# Reading a minibinder's interface with the molybdopterin synthase sulfur carrier subunit

The target is the molybdopterin synthase sulfur carrier subunit from Pseudomonadota.

Target sequence: MTSKVKILYFASLREAVGCAGEELDLPAGVGTVGALRSHLAARGEGWQALAAGRNVRAALNQKMAGADASLDAGDEVAFFPPVTGG

Starting minibinder: SRRRIVEEMYVKLRRYADRKPGESDLEFSNRIKALLRRVYKDPALMREVARKIQNKEYNEVLALP

Co-folded model of the target and the binder:
């Protein structure tokens, strides 16, 4: 498997998972930002901060991305809590 | 939308701007968010910050008064 992505965690998510980021070889069937988020959340413990229903934002290659955004090798995904906009 | 624009600014500043010496990740995040609350409310400031980010002037954004 050569579909490796870089994952970054910011702010309270970084504190919850205990690291600034990681590189991950994408498991079979994990081809979207949403699938990646679910995969990470399934690790349990601090990664439950990424669980469905939690208010988490994702960016793919520094652009905001929805759950259906496709992942390719070399992509960078950032997860972070909401930025106060209003 | 303005919310998406500000969120993308946050990601780029977190990725490329420097922390202050001794600044925690949460303190850095909060400092960026404080600026971006101002940006969200002020179209002229938003254009200025967008221009600086386009020019890769990330630390100059955080130095704005």

Every structure here is a prediction, and every effect on binding is computed from those models rather than measured.

## The face against the target's strands

What does E7S+L36W do to binding?

It greatly impairs predicted binding. Binder E7, in helix 1, forms a salt bridge with target R57 and rests against M64 and V83, while binder L36, in helix 2, only grazes V83. The variant has no reliable pose. Losing the salt bridge is a plausible cause, but the bulky tryptophan may contribute.

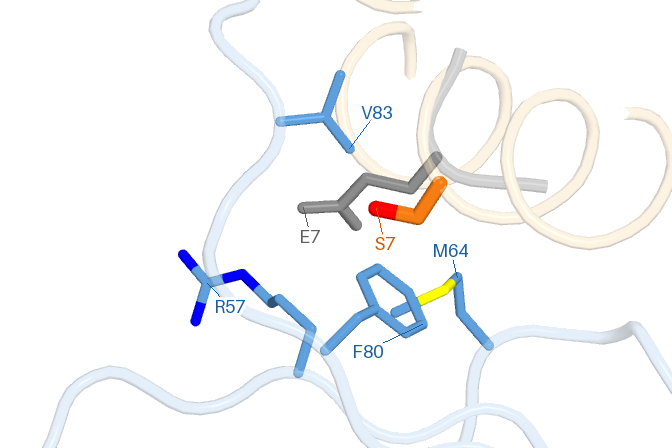
E7S laid onto the earlier pose, with the old side chain gray, the new one orange, and target R57, M64, F80 and V83 blue. Dashes in these pictures mark polar contacts in a single prediction; the discussion ignores those that don't recur across predictions.

Should R15Y+L26T go into an affinity-maturation round?

No; it seems to undermine modelled binding. Tyrosine trades the binder's salt bridge to target E76 for a hydrogen bond and adds packing against L8, F10 and Q62. Elsewhere, binder E8 loses its contact with target K63 and its hydrogen bond to M64, and binder K12 leaves Q62. Binder position 26 stays marginal. The losses may outweigh the new packing.

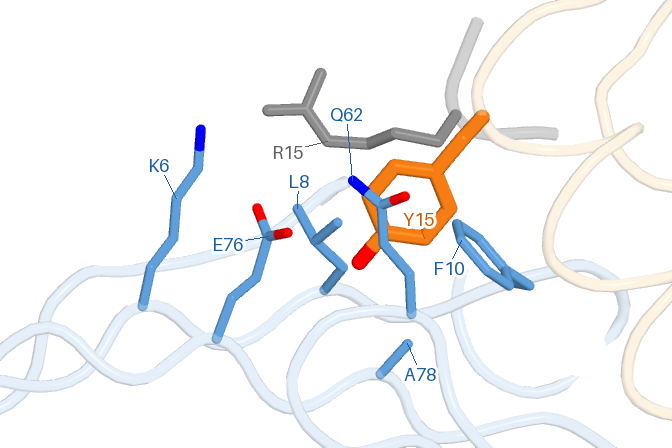
R15Y beside target L8, F10, Q62 and E76.

Is E8L a good idea or a bad one for binding?

A bad one; predicted binding drops. Binder E8 lies against target K63 and M64 and hydrogen-bonds to the M64 backbone. The variant cannot be placed confidently, perhaps because leucine's side chain cannot make that bond.

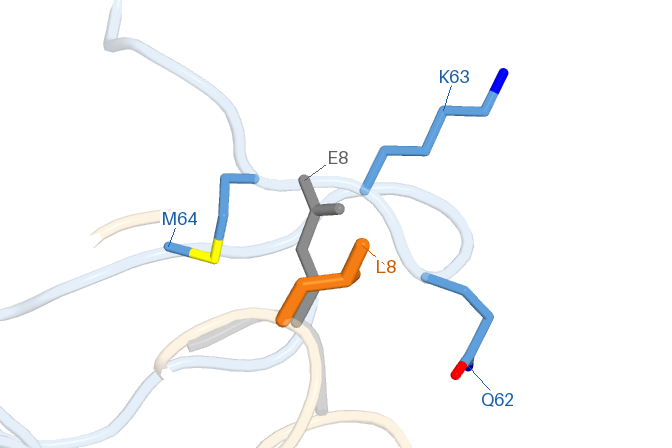
E8L beside target Q62, K63 and M64.

Does V11I hurt or help?

It hurts, in the prediction. Binder V11 nestles against target A59, Q62 and F80, and isoleucine yields no dependable pose. The site may be too snug for an extra carbon.

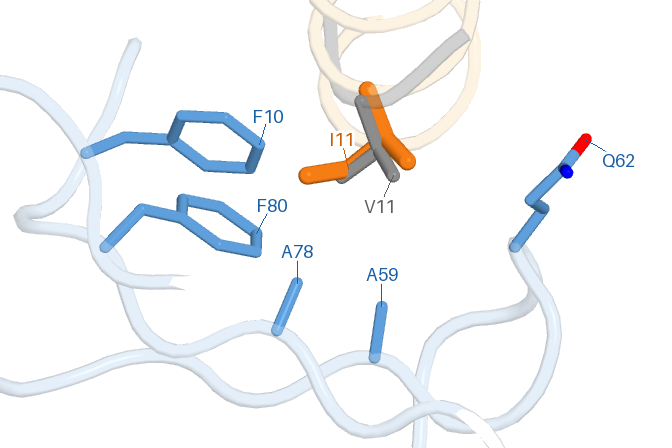
V11I among target F10, A59, Q62, A78 and F80.

## Around target R14

Does the binder's R14M variant bind less or more avidly than the running best?

More avidly, as modelled, and it replaces the starting design as the running best. Binder R14 leans on target F10 but sits near the target's own R14. Methionine keeps the F10 contact without the positive charge, which probably relieves repulsion.

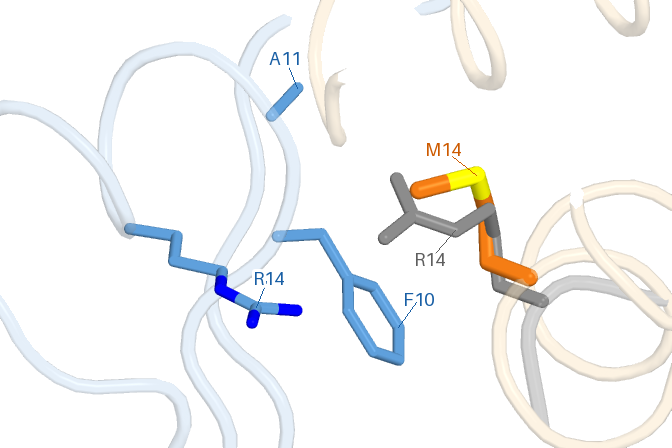
Binder swap R14M beside target F10, A11 and R14.

How does D25K affect binding?

It sharply impairs predicted binding. Binder D25 hydrogen-bonds to the backbone of target A11 and forms a salt bridge with target R14. No trustworthy pose emerges with lysine, which presumably turns that attraction into repulsion.

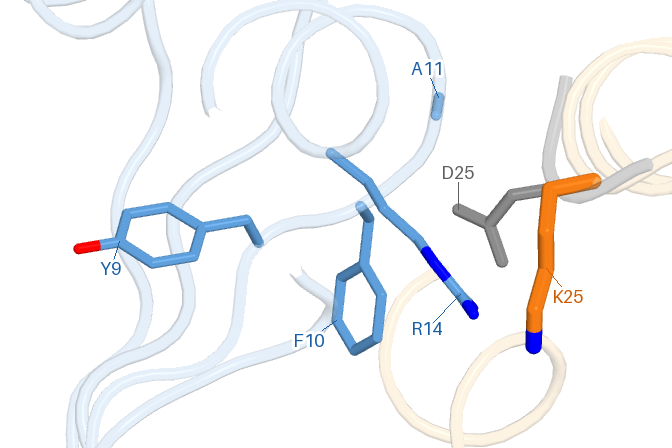
D25K beside target Y9, F10, A11 and R14.

## The target's M64 loop and C-terminal tail

Does E8M+K33V belong in an affinity-maturation round?

No; it is expected to undermine binding badly. Methionine gives up the binder's hold on target K63 and M64 and only brushes Q62. Valine loses binder K33's hydrogen bond to the target P82 backbone and scarcely reaches V83. Either loss could matter, and a new hydrogen bond from binder K12 to target Q62 evidently does not compensate.

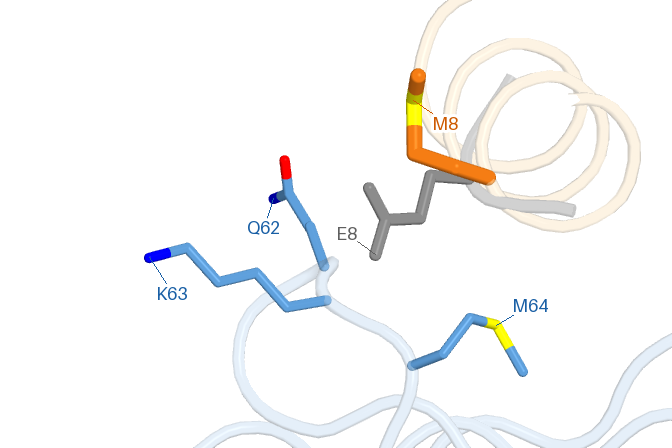
E8M beside target Q62, K63 and M64.

R3E: good idea or bad?

Neither, really; predicted binding holds steady, and the swap is not kept. Binder R3 has no stable partner, whereas glutamate hydrogen-bonds to target T84. Binder Y16 meanwhile loses its hydrogen bond to target Q62, possibly offsetting the gain.

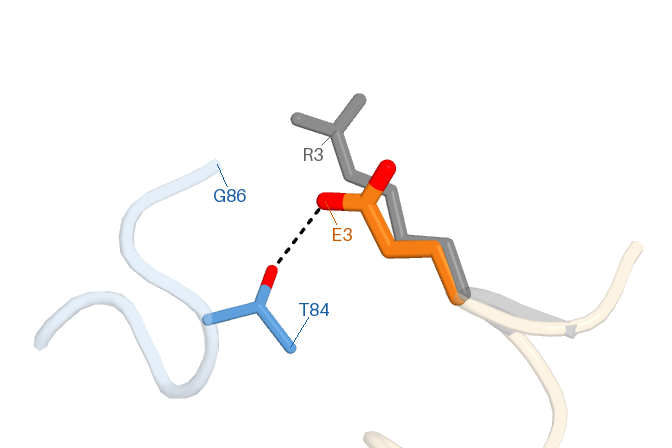
R3E near target T84 and G86.

Does E8P help or hurt binding?

It hurts predicted binding severely. Proline still touches target M64 but loses the backbone hydrogen bond and the K63 contact. Binder Y16 and K33 also lose hydrogen bonds to the target, suggesting that proline disturbs helix 1 and shifts the wider fit.

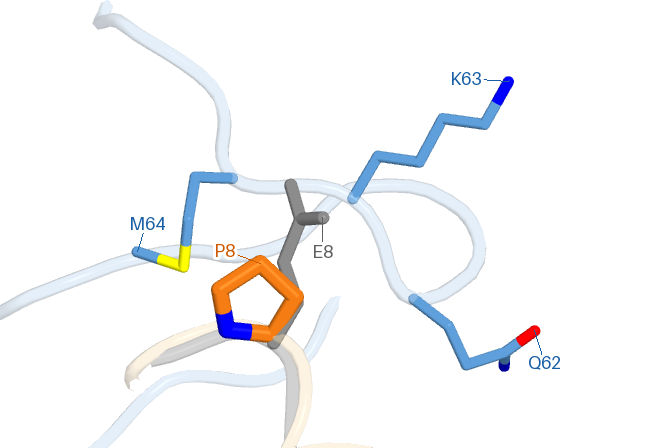
E8P beside target Q62, K63 and M64.

Does R4E bind less or more avidly than the running best?

About equally in the model, so R4 stays. Both side chains lie against target M64, which suggests that this contact depends little on charge.

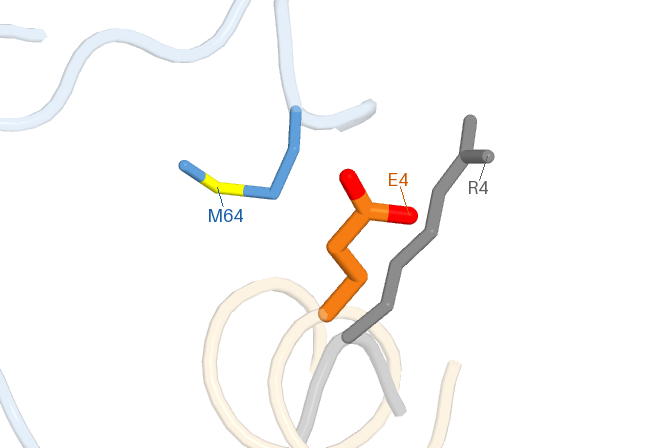
R4E beside target M64.

What does Y40K do to binding?

It enhances predicted binding and joins R14M in the running best. Binder Y40, in helix 2, has no lasting target contact, and lysine only skims target T84, while binder Y16 loses its hydrogen bond to Q62. These contacts do not explain the gain.

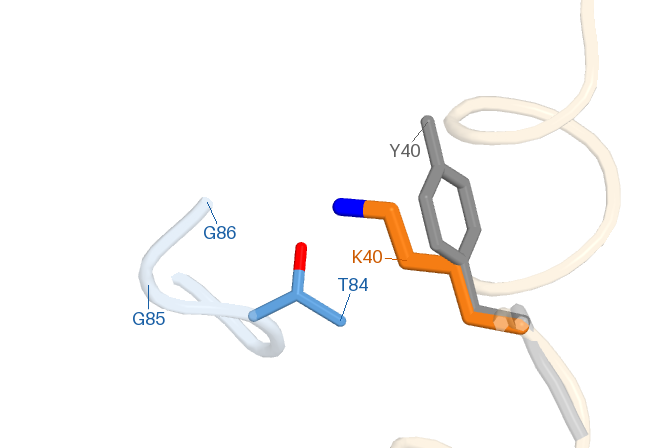
Y40K near target T84, G85 and G86.

## Helix 1 along target Q62

Should Y16N+D18S go forward to affinity maturation?

Yes; it seems to boost computed binding, and both swaps enter the running best. At binder position 16, a hydrogen bond to target Q62 replaces tyrosine's packing there. Binder R15 also gains contact with Q62, though E7 loses target V83. Position 18, in the binder's loop, has no steady contact either way. Asparagine's amide may suit the polar glutamine, but neither swap is tested alone.

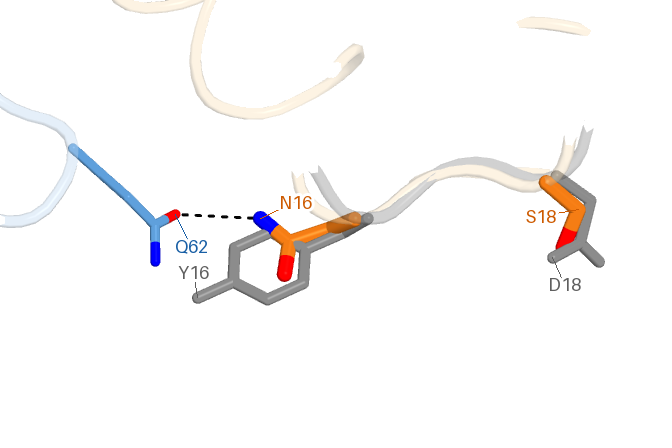
Y16N+D18S with target Q62.

Is E8D+V11K a good or a bad idea?

A bad idea; predicted binding plunges, and the pose becomes uncertain. Aspartate may be too short to reach the target M64 backbone as binder E8 does, while lysine brings a long, charged chain into valine's place against target A59 and F80. Their effects cannot be separated.

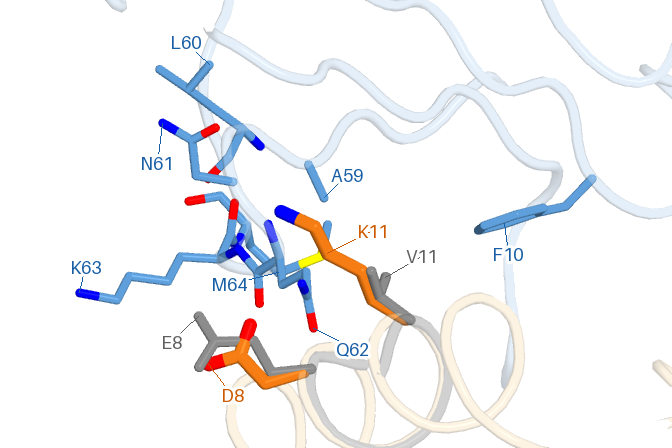
E8D+V11K laid onto the earlier pose, near target F10, A59, Q62, K63 and M64.

Does E8M+R15E hurt or help?

It hurts a great deal in the model. Methionine again loses target K63 and M64. Glutamate at binder position 15 touches target L8 and F10 and hydrogen-bonds to Q62, but now faces E76 with a like charge instead of a salt bridge. Binder N16 also loses its bond to Q62. Both swaps plausibly contribute.

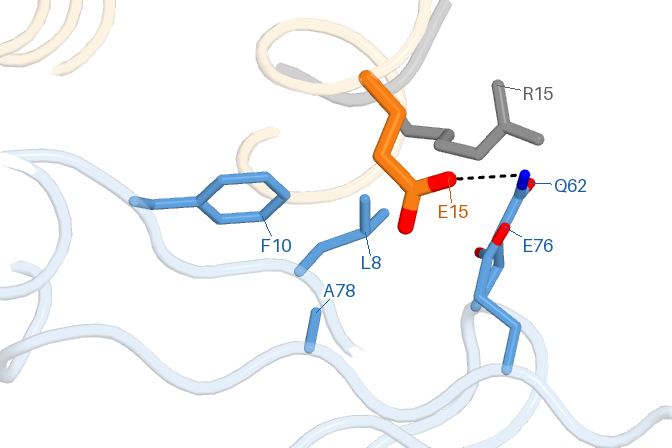
R15E beside target L8, F10, Q62 and E76.

## The flanks of the interface

Does K12L+D25P bind less or more avidly than the running best?

Far less avidly, by prediction. Leucine preserves binder K12's contact with target Q62, although binder N16's hydrogen bond there disappears. Proline still touches target R14 but loses both the salt bridge and the A11 backbone bond. That looks the likelier cause, though it is not isolated.

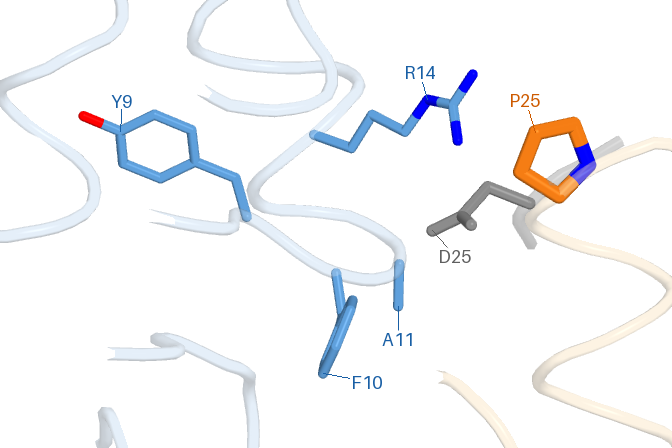
D25P beside target Y9, F10, A11 and R14.

What effect does P21A+L26E have?

It leaves predicted binding essentially unchanged and is not carried forward. Binder loop position 21 has no steady target contact before or after. Binder L26 only grazes target A11, S12 and E15, and glutamate there puts a like charge near E15, apparently tolerated at this edge.

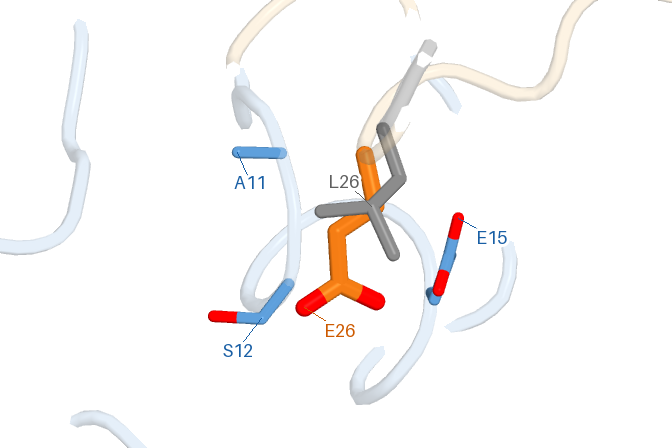
L26E near target A11, S12 and E15.

Is M14R+L26T worth taking into affinity maturation?

No; it appears to weaken modelled binding greatly, leaving no convincing pose. Replacing binder M14, which rests on target F10, probably restores the repulsion with target R14. L26T alters only a glancing contact, but it is never tried alone and may share the blame.

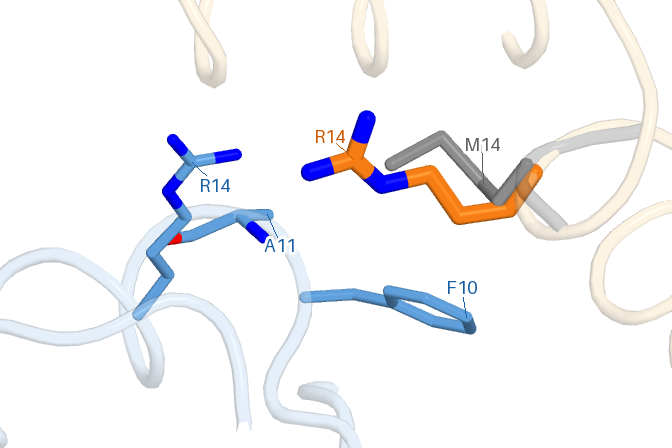
Binder swap M14R laid onto the earlier pose, beside target F10, A11 and R14.

R4Q+E8A: good idea or bad for binding?

Bad; expected affinity falls. Both new side chains make only faint contact with target M64, and alanine loses K63 and the M64 backbone hydrogen bond. Binder E7 regains target V83, seemingly too little to make up for the looser hold on the M64 loop.

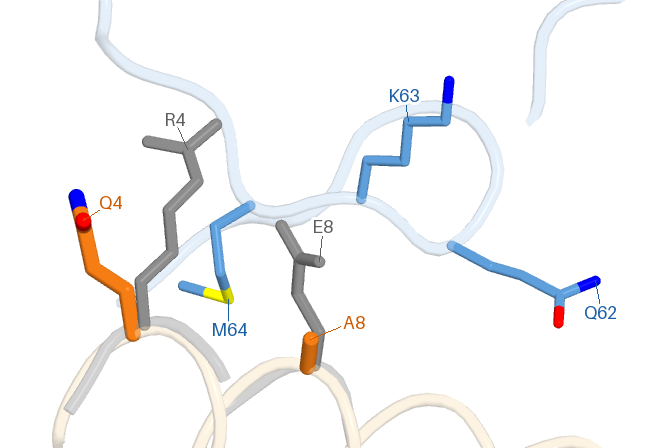
R4Q+E8A beside target Q62, K63 and M64.

## The whole interface

The overall best design carries R14M+Y16N+D18S+Y40K. It is predicted to bind far better than the start, and its interface is modelled with confidence.

Final sequence: SRRRIVEEMYVKLMRNASRKPGESDLEFSNRIKALLRRVKKDPALMREVARKIQNKEYNEVLALP

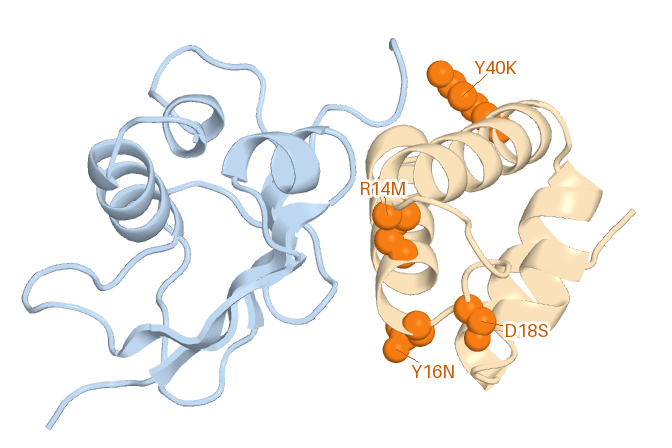
The final complex, with the target pale blue, the binder pale orange and the side chains that differ from the start as orange spheres.

The predictions favor a binder whose helix 1 presents a closely fitted hydrophobic center: Y10 against target F80 and V83, a compact valine at 11 against A59 and F80, and an uncharged methionine at 14 against F10.

Around that center, they favor matched polar partners. Binder E7, R15 and D25 form salt bridges with target R57, E76 and R14, respectively. Binder E8 and D25 also hydrogen-bond to the target backbone, and every variant replacing either fares worse. Binder N16 offers an amide to target Q62, and K33 lays a long side chain against V83. The evidence for binder positions 7, 15, 16 and 33 comes from paired swaps, and Y10 is never varied. Lysine is preferred at 40 for unclear reasons, while 3, 4, 21 and 26 tolerate at least some change.

The models argue against positive charge facing target R14, larger side chains at binder position 11, proline at the helical contacts tried, and giving up a backbone hydrogen bond for a nonpolar side chain.